The starting design is a 76-residue minibinder that lays a β-sheet and a helix against a DUF3558 domain-containing protein from Betaproteobacteria.

Target sequence: MNRFSLFLTAAFAAAPCAVLAQNDPCEILKIEEVNTLTAGNANKARANTTKAGLECSFLDAKQNAVLTVEIRGAKLPKAELDIEAENLQKIYRTSVKPVEIGDGGFWLTSKYELFFRKNKNIVRVVMNSNSDPKTIQARTESVGRLVETRLK

Starting binder: MFSLKNPKRYNVKFEANGEPYTAEGLYYFLTYGKYTIYYQIDEDGDIDFFAFDGKTFYLLYLLTKEEVKELVESEQ

Co-folded model of the target and the binder:
């Protein structure tokens, strides 16, 4: 009987499906656009590959994140974003608000995080440098709409 | 860790490439339709979340060990 390891599930890359246009969040957004949308002072974009997807952190001169965007491939047909919303509400003991971006999304209220799906992309947007609760959702959604229009 | 009242661990049998396997050290999280959501703490301290449909595990997303630490500290 074989033992299942977490790292072995990430090795699906053995079947190169037609992933022709991988969405890199560091290339989708320019630093100048990030600063306009966040009213921030990013001067560097740092790419990171996680087990789940590609992440870009836009950093200021002190290495603090101004904006973080993660794009990962959906693994399930329709339910994946709904499952994530259920999970995150339980994890953080908070609520979600539906948002109309892409094929659908939600705002994670206590964390100030935007999630949405467009085709086979699940996008997470976090505006790290701005915590004004009156405007943070609208500005985060503005970033999300821009990303959504540029997904392949 | 996420289950403050019932940290029961599960071993789940499944198949990959026609071969039988057992996924060990899983924690039940919730059920959504046909999917059972499990999480597992990896060797780096991250928590990986899987959907299981009775046959296949799908890695959905993870919480980093830093995010996990923040959650644990916020509950105390």
């Amino acid at each position: 009987m074989n033992r299942f390891s977490l790292f072995l599930t990430a090795a699906f890359a053995a079947a190169p499906c037609a992933v022709l246009a991988q969405n890199d969040p560091c290339e989708i957004l320019k630093i100048e656009e990030v600063n306009t949308l966040t009213a921030g002072n990013a001067n560097k974009a740092r790419a990171n590959t996680t087990k789940a997807g590609l992440e870009c952190s836009f950093l200021d001169a002190k290495q603090n994140a101004v904006l973080t965007v993660e794009i990962r491939g959906a693994k399930l047909p329709k339910a994946e974003l709904d499952i994530e919303a259920e999970n995150l509400q339980k994890i953080y003991r908070t609520s979600v608000k539906p948002v109309e971006i892409g094929d659908g999304g939600f705002w994670l209220t206590s964390k100030y995080e935007l999630f949405f799906r467009k085709n086979k992309n699940i996008v997470r947007v976090v505006m790290n440098s701005n915590s004004d609760p009156k405007t943070i959702q609208a500005r985060t959604e503005s970033v999300g709409r821009l990303v959504e229009t540029r997904l392949k | 860790m996420f289950s403050l009242k019932n940290p029961k661990r599960y071993n789940v049998k499944f198949e990959a490439n026609g071969e039988p396997y057992t996924a060990e050290g899983l924690y039940y999280f919730l059920t959504y339709g046909k999917y059972t959501i499990y999480y597992q703490i990896d060797e780096d301290g991250d928590i990986d979340f899987f959907a299981f449909d009775g046959k296949t595990f799908y890695l959905l997303y993870l919480l980093t060990k830093e995010e996990v630490k923040e959650l644990v500290e916020s509950e105390q």

The binder's sheet covers the target's helical face around I83, N87 and I91, while the binder's acidic D42 and D48 pair with target K51. All structures and binding changes here are computed, and none is confirmed by measurement. Mutations always refer to the binder, and the incumbent is the best design so far.

## Positions 14, 42 and 43

What should we expect from F14Y, D42P and E43N? Binding is likely much impaired. Before, F14 rests on target F4, E43 grazes target F7 and D42 pairs with target K51. The variant has no reliable pose. Proline removes a charge and constrains the backbone, which may contribute.

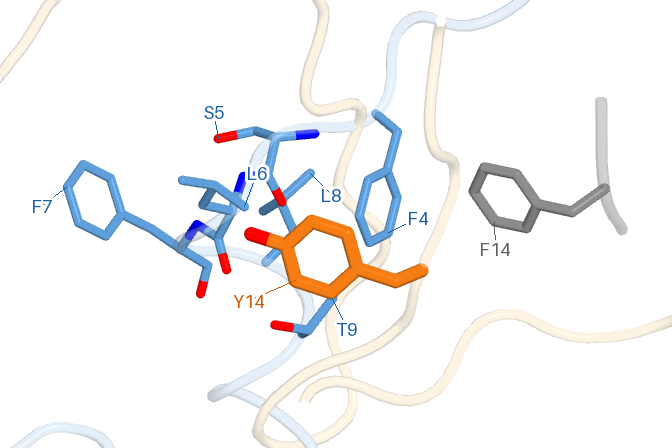
F14Y on the earlier pose near target F4 and F7, with the old side chain gray, the new orange and the target blue. Dashes in these pictures mark polar contacts in a single prediction; a bond that most other predictions lack is treated as absent in the text.

## Positions 32, 61 and 63

Would Y32N, Y61W and L63W be a step backward? Yes, predicted binding worsens greatly. In the incumbent, Y32 covers target D82, I83 and E86, Y61 hydrogen-bonds to target N87, and L63 meets target I91. No dependable pose emerges, perhaps because asparagine covers less surface and two tryptophans crowd the strand.

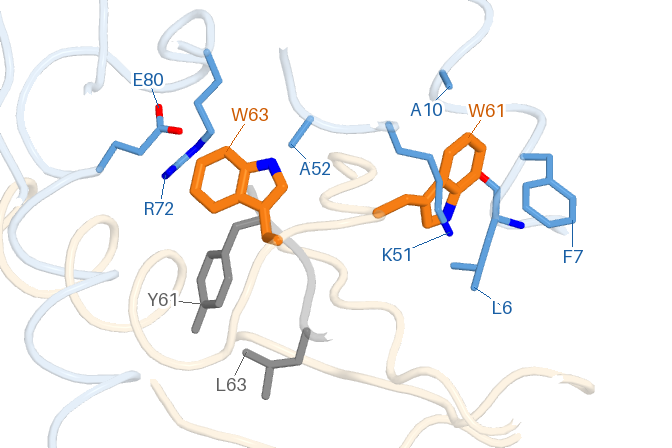
Y61W and L63W on the earlier pose, near target K51, R72 and E80.

## Positions 61, 71 and 75

How do Y61R, L71I and E75R affect the favourability of binding? It is predicted to rise. R61 trades the hydrogen bond to target N87 for a salt bridge with target E84, plausibly a better chemical match. I71 still covers target I91 and Y92. R75 bonds to the backbone of target K90 and I91, despite the like charge of target R93. Binder E67 loses its bridge to target R124, yet this variant becomes the incumbent.

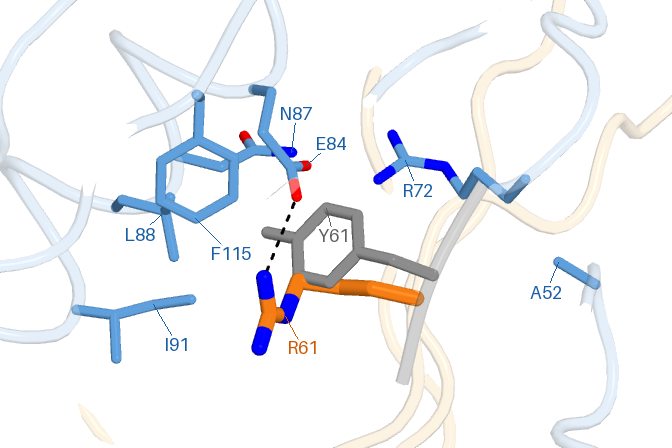
Y61R among target E84, N87 and L88.

## Positions 25, 29 and 30

Where do G25R, F29L and L30H leave us? Binding is likely far weaker. Position 25 has no lasting contact either way. F29 spans target N87, K90 and I91 and bonds to target K90, whereas L29 reaches only N87. H30 adds a hydrogen bond to that asparagine, apparently without compensating.

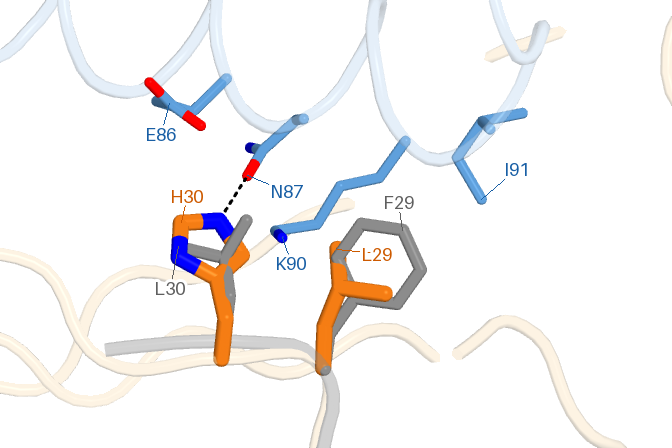
F29L and L30H beside target E86, N87, K90 and I91.

## Positions 29, 30 and 48

Is it a setback to combine F29L and L30H with D48E? Yes, modelled binding worsens. E48 preserves the salt bridge to target K51, and H30 again bonds to target N87. But binder L29 and L63 both lack their positions' earlier contact with target I91, so thinner hydrophobic cover may be the cost.

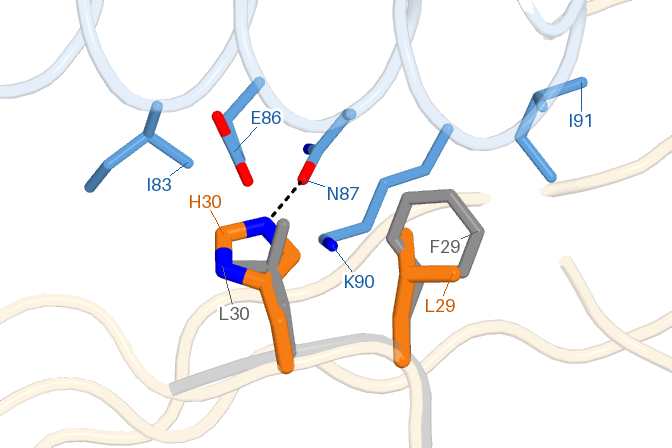
F29L and L30H near target N87 and I91, with the old binder on the new pose.

## Positions 29, 30 and 73

What happens to binding with F29L, L30H and E73K? Its computed favourability falls sharply. Position 73 stays clear of the target, while L29 again misses target I91 and H30 bonds to target N87. Suspicion falls on the recurring pair, though we cannot separate its members.

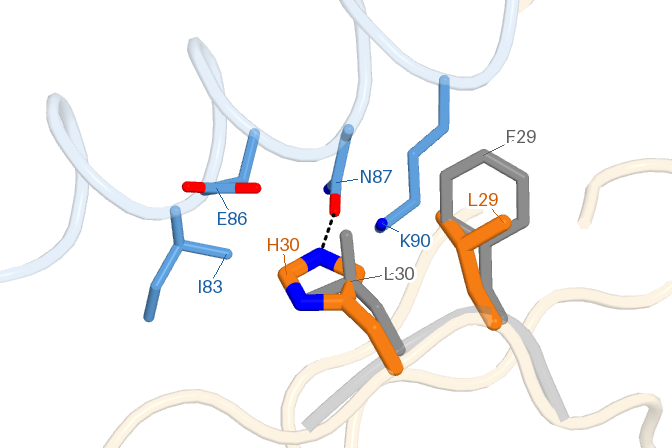
L30H and F29L near target E86 and K90, with the old binder on the new pose.

## Positions 29, 62 and 72

What is the forecast for F29L, L62V and V72E? Binding likely improves, and all three are carried forward. L29 touches target N87 and K90, V62 keeps the contact with target K51, and position 72 stays off the interface. Binder L30 gains target K90, although binder I71 loses target I91, so the contacts hardly explain the gain. Leucine is evidently tolerated at 29, making L30H the likelier earlier liability.

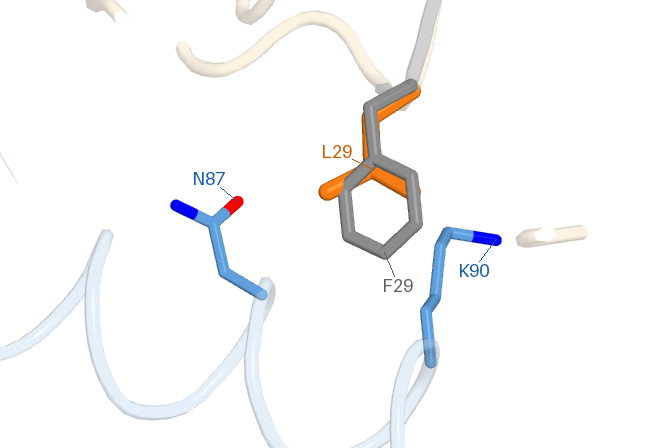
F29L beside target N87 and K90, with the old binder on the new pose.

## Positions 40, 61 and 75

Would Q40N, R61F and R75E cost us ground? Yes, a great deal, by prediction. The pose shifts, and N40 gains a hydrogen bond to target S5. F61 touches target L88 and I91 but forfeits arginine's salt bridges to target E70 and E84, while E75 loses the bond to target I91's backbone. Added packing seems a poor exchange for these polar links.

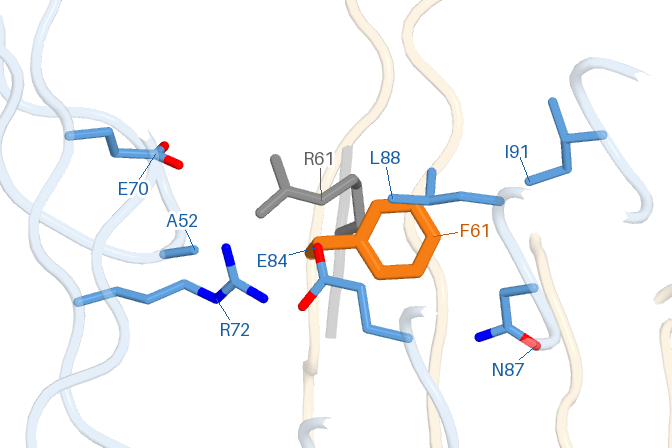
R61F among target E70, E84, L88 and I91.

## Positions 3, 20 and 22

How does binding respond to S3K, P20E and T22D? It is expected to become far less favourable. Originally, P20 brushes the target's N-terminus and T22 shares a backbone hydrogen bond with target N2. None of the new residues holds a contact. Aspartate is a poor strand former, so it may unsettle that pairing.

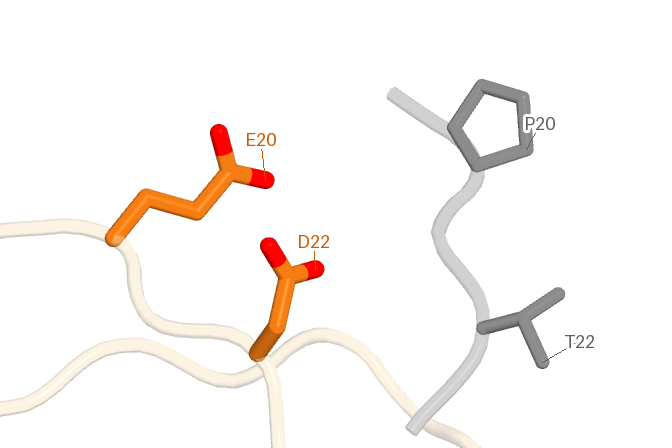
T22D and P20E, with the old binder on the new pose and no target residue close enough to draw.

## Positions 49, 60 and 62

How should F49Y, L60F and V62A compare with the incumbent? They likely bind far worse. F49 normally meets target I91, and V62 meets target K51. L60 lies against target L76 and E80 and makes a backbone hydrogen bond to target R72. The variant cannot be placed with confidence; a ring at 60 may be too bulky.

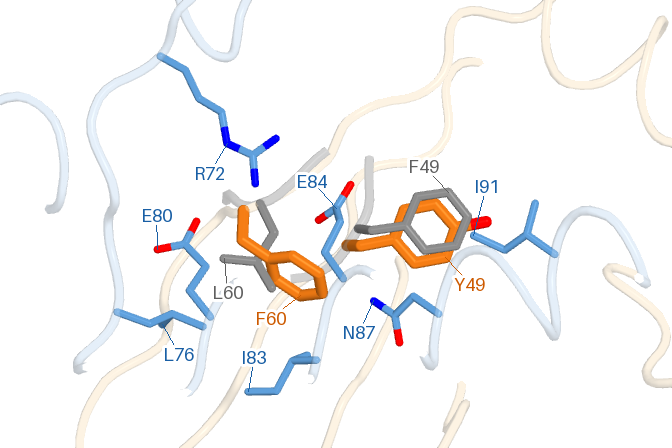
L60F and F49Y near target R72, L76 and I91.

## Positions 37, 50 and 51

Do I37V, F50L and A51L move us backward? Yes, predicted binding declines. The shorter V37 only skims target I83 and N87, and position 50 remains out of contact. L51 now reaches target L76 and I83, but the pose shifts and binder L60 leaves target L76 and E80. The new leucine may displace useful packing.

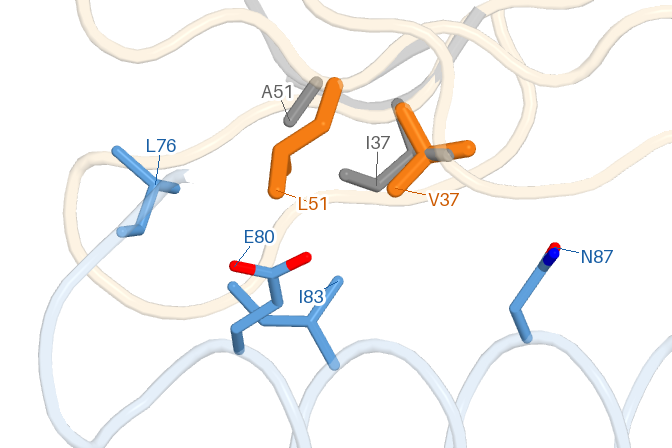
I37V and A51L facing target L76, I83 and N87.

## Positions 30, 60 and 63

Does binding become more or less favourable with L30V, L60I and L63Q? Much less, the prediction says, and no convincing pose remains. The incumbent's leucines touch target E86, N87 and K90 from position 30, target L76 and E80 from 60, and target I91 from 63. Altered branching or polar glutamine could disrupt that fit.

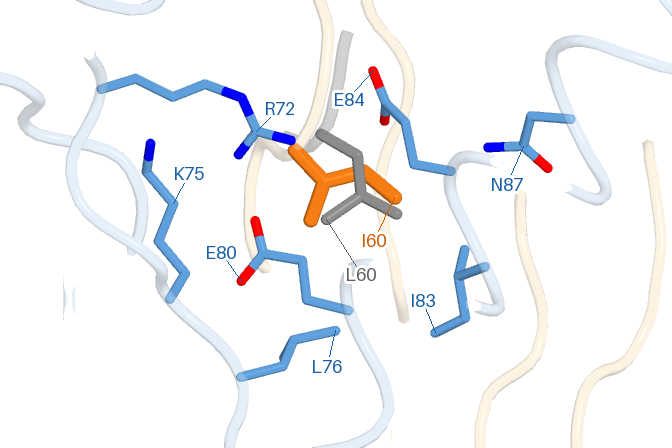
L60I near target R72, L76 and E80.

## Positions 2, 30 and 75

What outcome is expected for F2Y, L30I and R75Y? Binding is likely improved, giving a new incumbent. Y75 keeps the bond to target I91's backbone and lies against target R93 without arginine's like charge, a plausible benefit. I30 retains only target E86. Y2 leaves target I91, while binder M1 settles against target K90 and I91 and hydrogen-bonds to target R93.

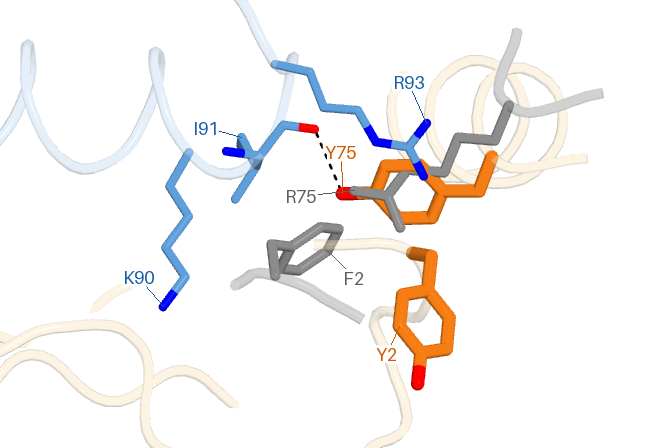
R75Y and F2Y around target K90, I91 and R93.

## Positions 48, 58 and 70

Would D48W, Y58W and E70Y be a retreat? Yes, a large one in the model, with no trustworthy pose. Binder D48 and E70 pair with target K51 and K111 respectively, and neutral rings cannot replace those salt bridges. Tryptophan may also fit poorly where Y58 meets target K75 and L76.

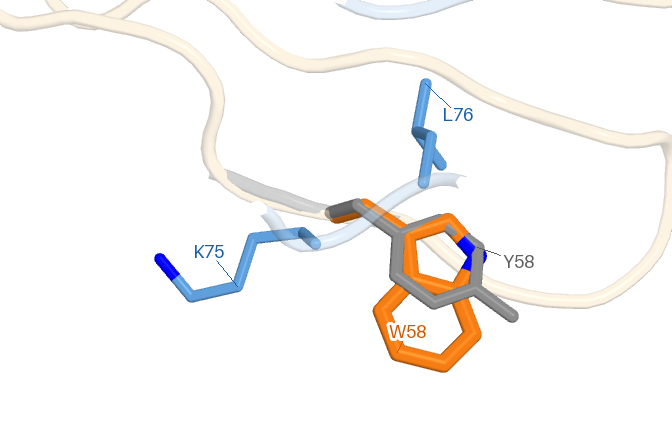
Y58W on the earlier pose, beside target K75 and L76.

## Positions 51, 71 and 75

What do A51Q, I71S and Y75R do to binding? Its predicted favourability drops steeply, and the pose is uncertain. A51 only grazes target L76. Arginine at 75 restores a like charge near target R93, but earlier incumbents tolerated that. Serine at 71 seems more suspect, being too small and polar to cover target I91 and Y92.

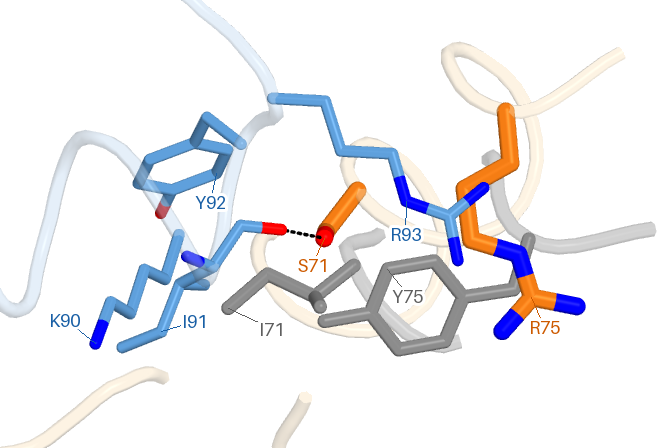
Y75R and I71S near target I91, Y92 and R93.

## Positions 29, 74 and 75

How are L29F, S74E and Y75F expected to fare? Binding is likely greatly weakened. F75 touches target Y92 and R93 but lacks tyrosine's hydroxyl and loses the bond to target I91. The pose shifts, E74 loses serine's glancing contact with target R93, and binder M1 and F29 lose their contacts. Since phenylalanine at 29 served earlier, its fit probably depends on its surroundings.

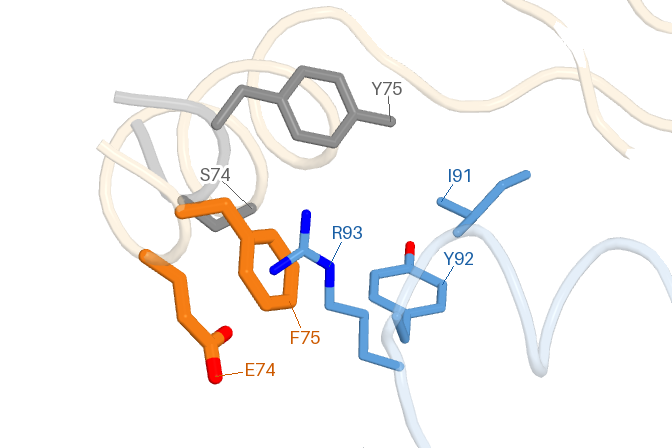
Y75F and S74E near target I91, Y92 and R93, with the old binder on the new pose.

## What this target wants

The best design carries F2Y, F29L, L30I, Y61R, L62V, L71I, V72E and E75Y. It has a confidently modelled interface and is predicted to bind far better than the start, though no mutation was tested alone.

Final binder: MYSLKNPKRYNVKFEANGEPYTAEGLYYLITYGKYTIYYQIDEDGDIDFFAFDGKTFYLLRVLTKEEVKEIEESYQ

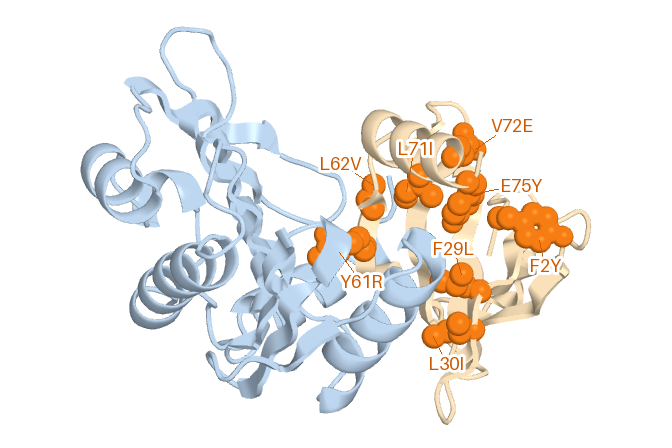
The final complex, with the target pale blue, the binder pale orange and the changed side chains as orange spheres.

The predictions favor hydrophobic cover for target I91 from binder M1, L29, F49 and I71, and for target L76 and I83 from binder Y32, Y35, I37, Y58 and L60. They favor arginine at binder 61, facing target E70 and E84, and acids at binder 42, 48, 67 and 70, facing target K51, R124 and K111. Binder 75 appears to need a hydrogen-bond donor for target I91's backbone, preferably uncharged tyrosine.

They argue, tentatively because mutations come in groups, against histidine at binder 30, enlarging 51, replacing L60, making 63 or 71 polar, and trading salt bridges for aromatic bulk.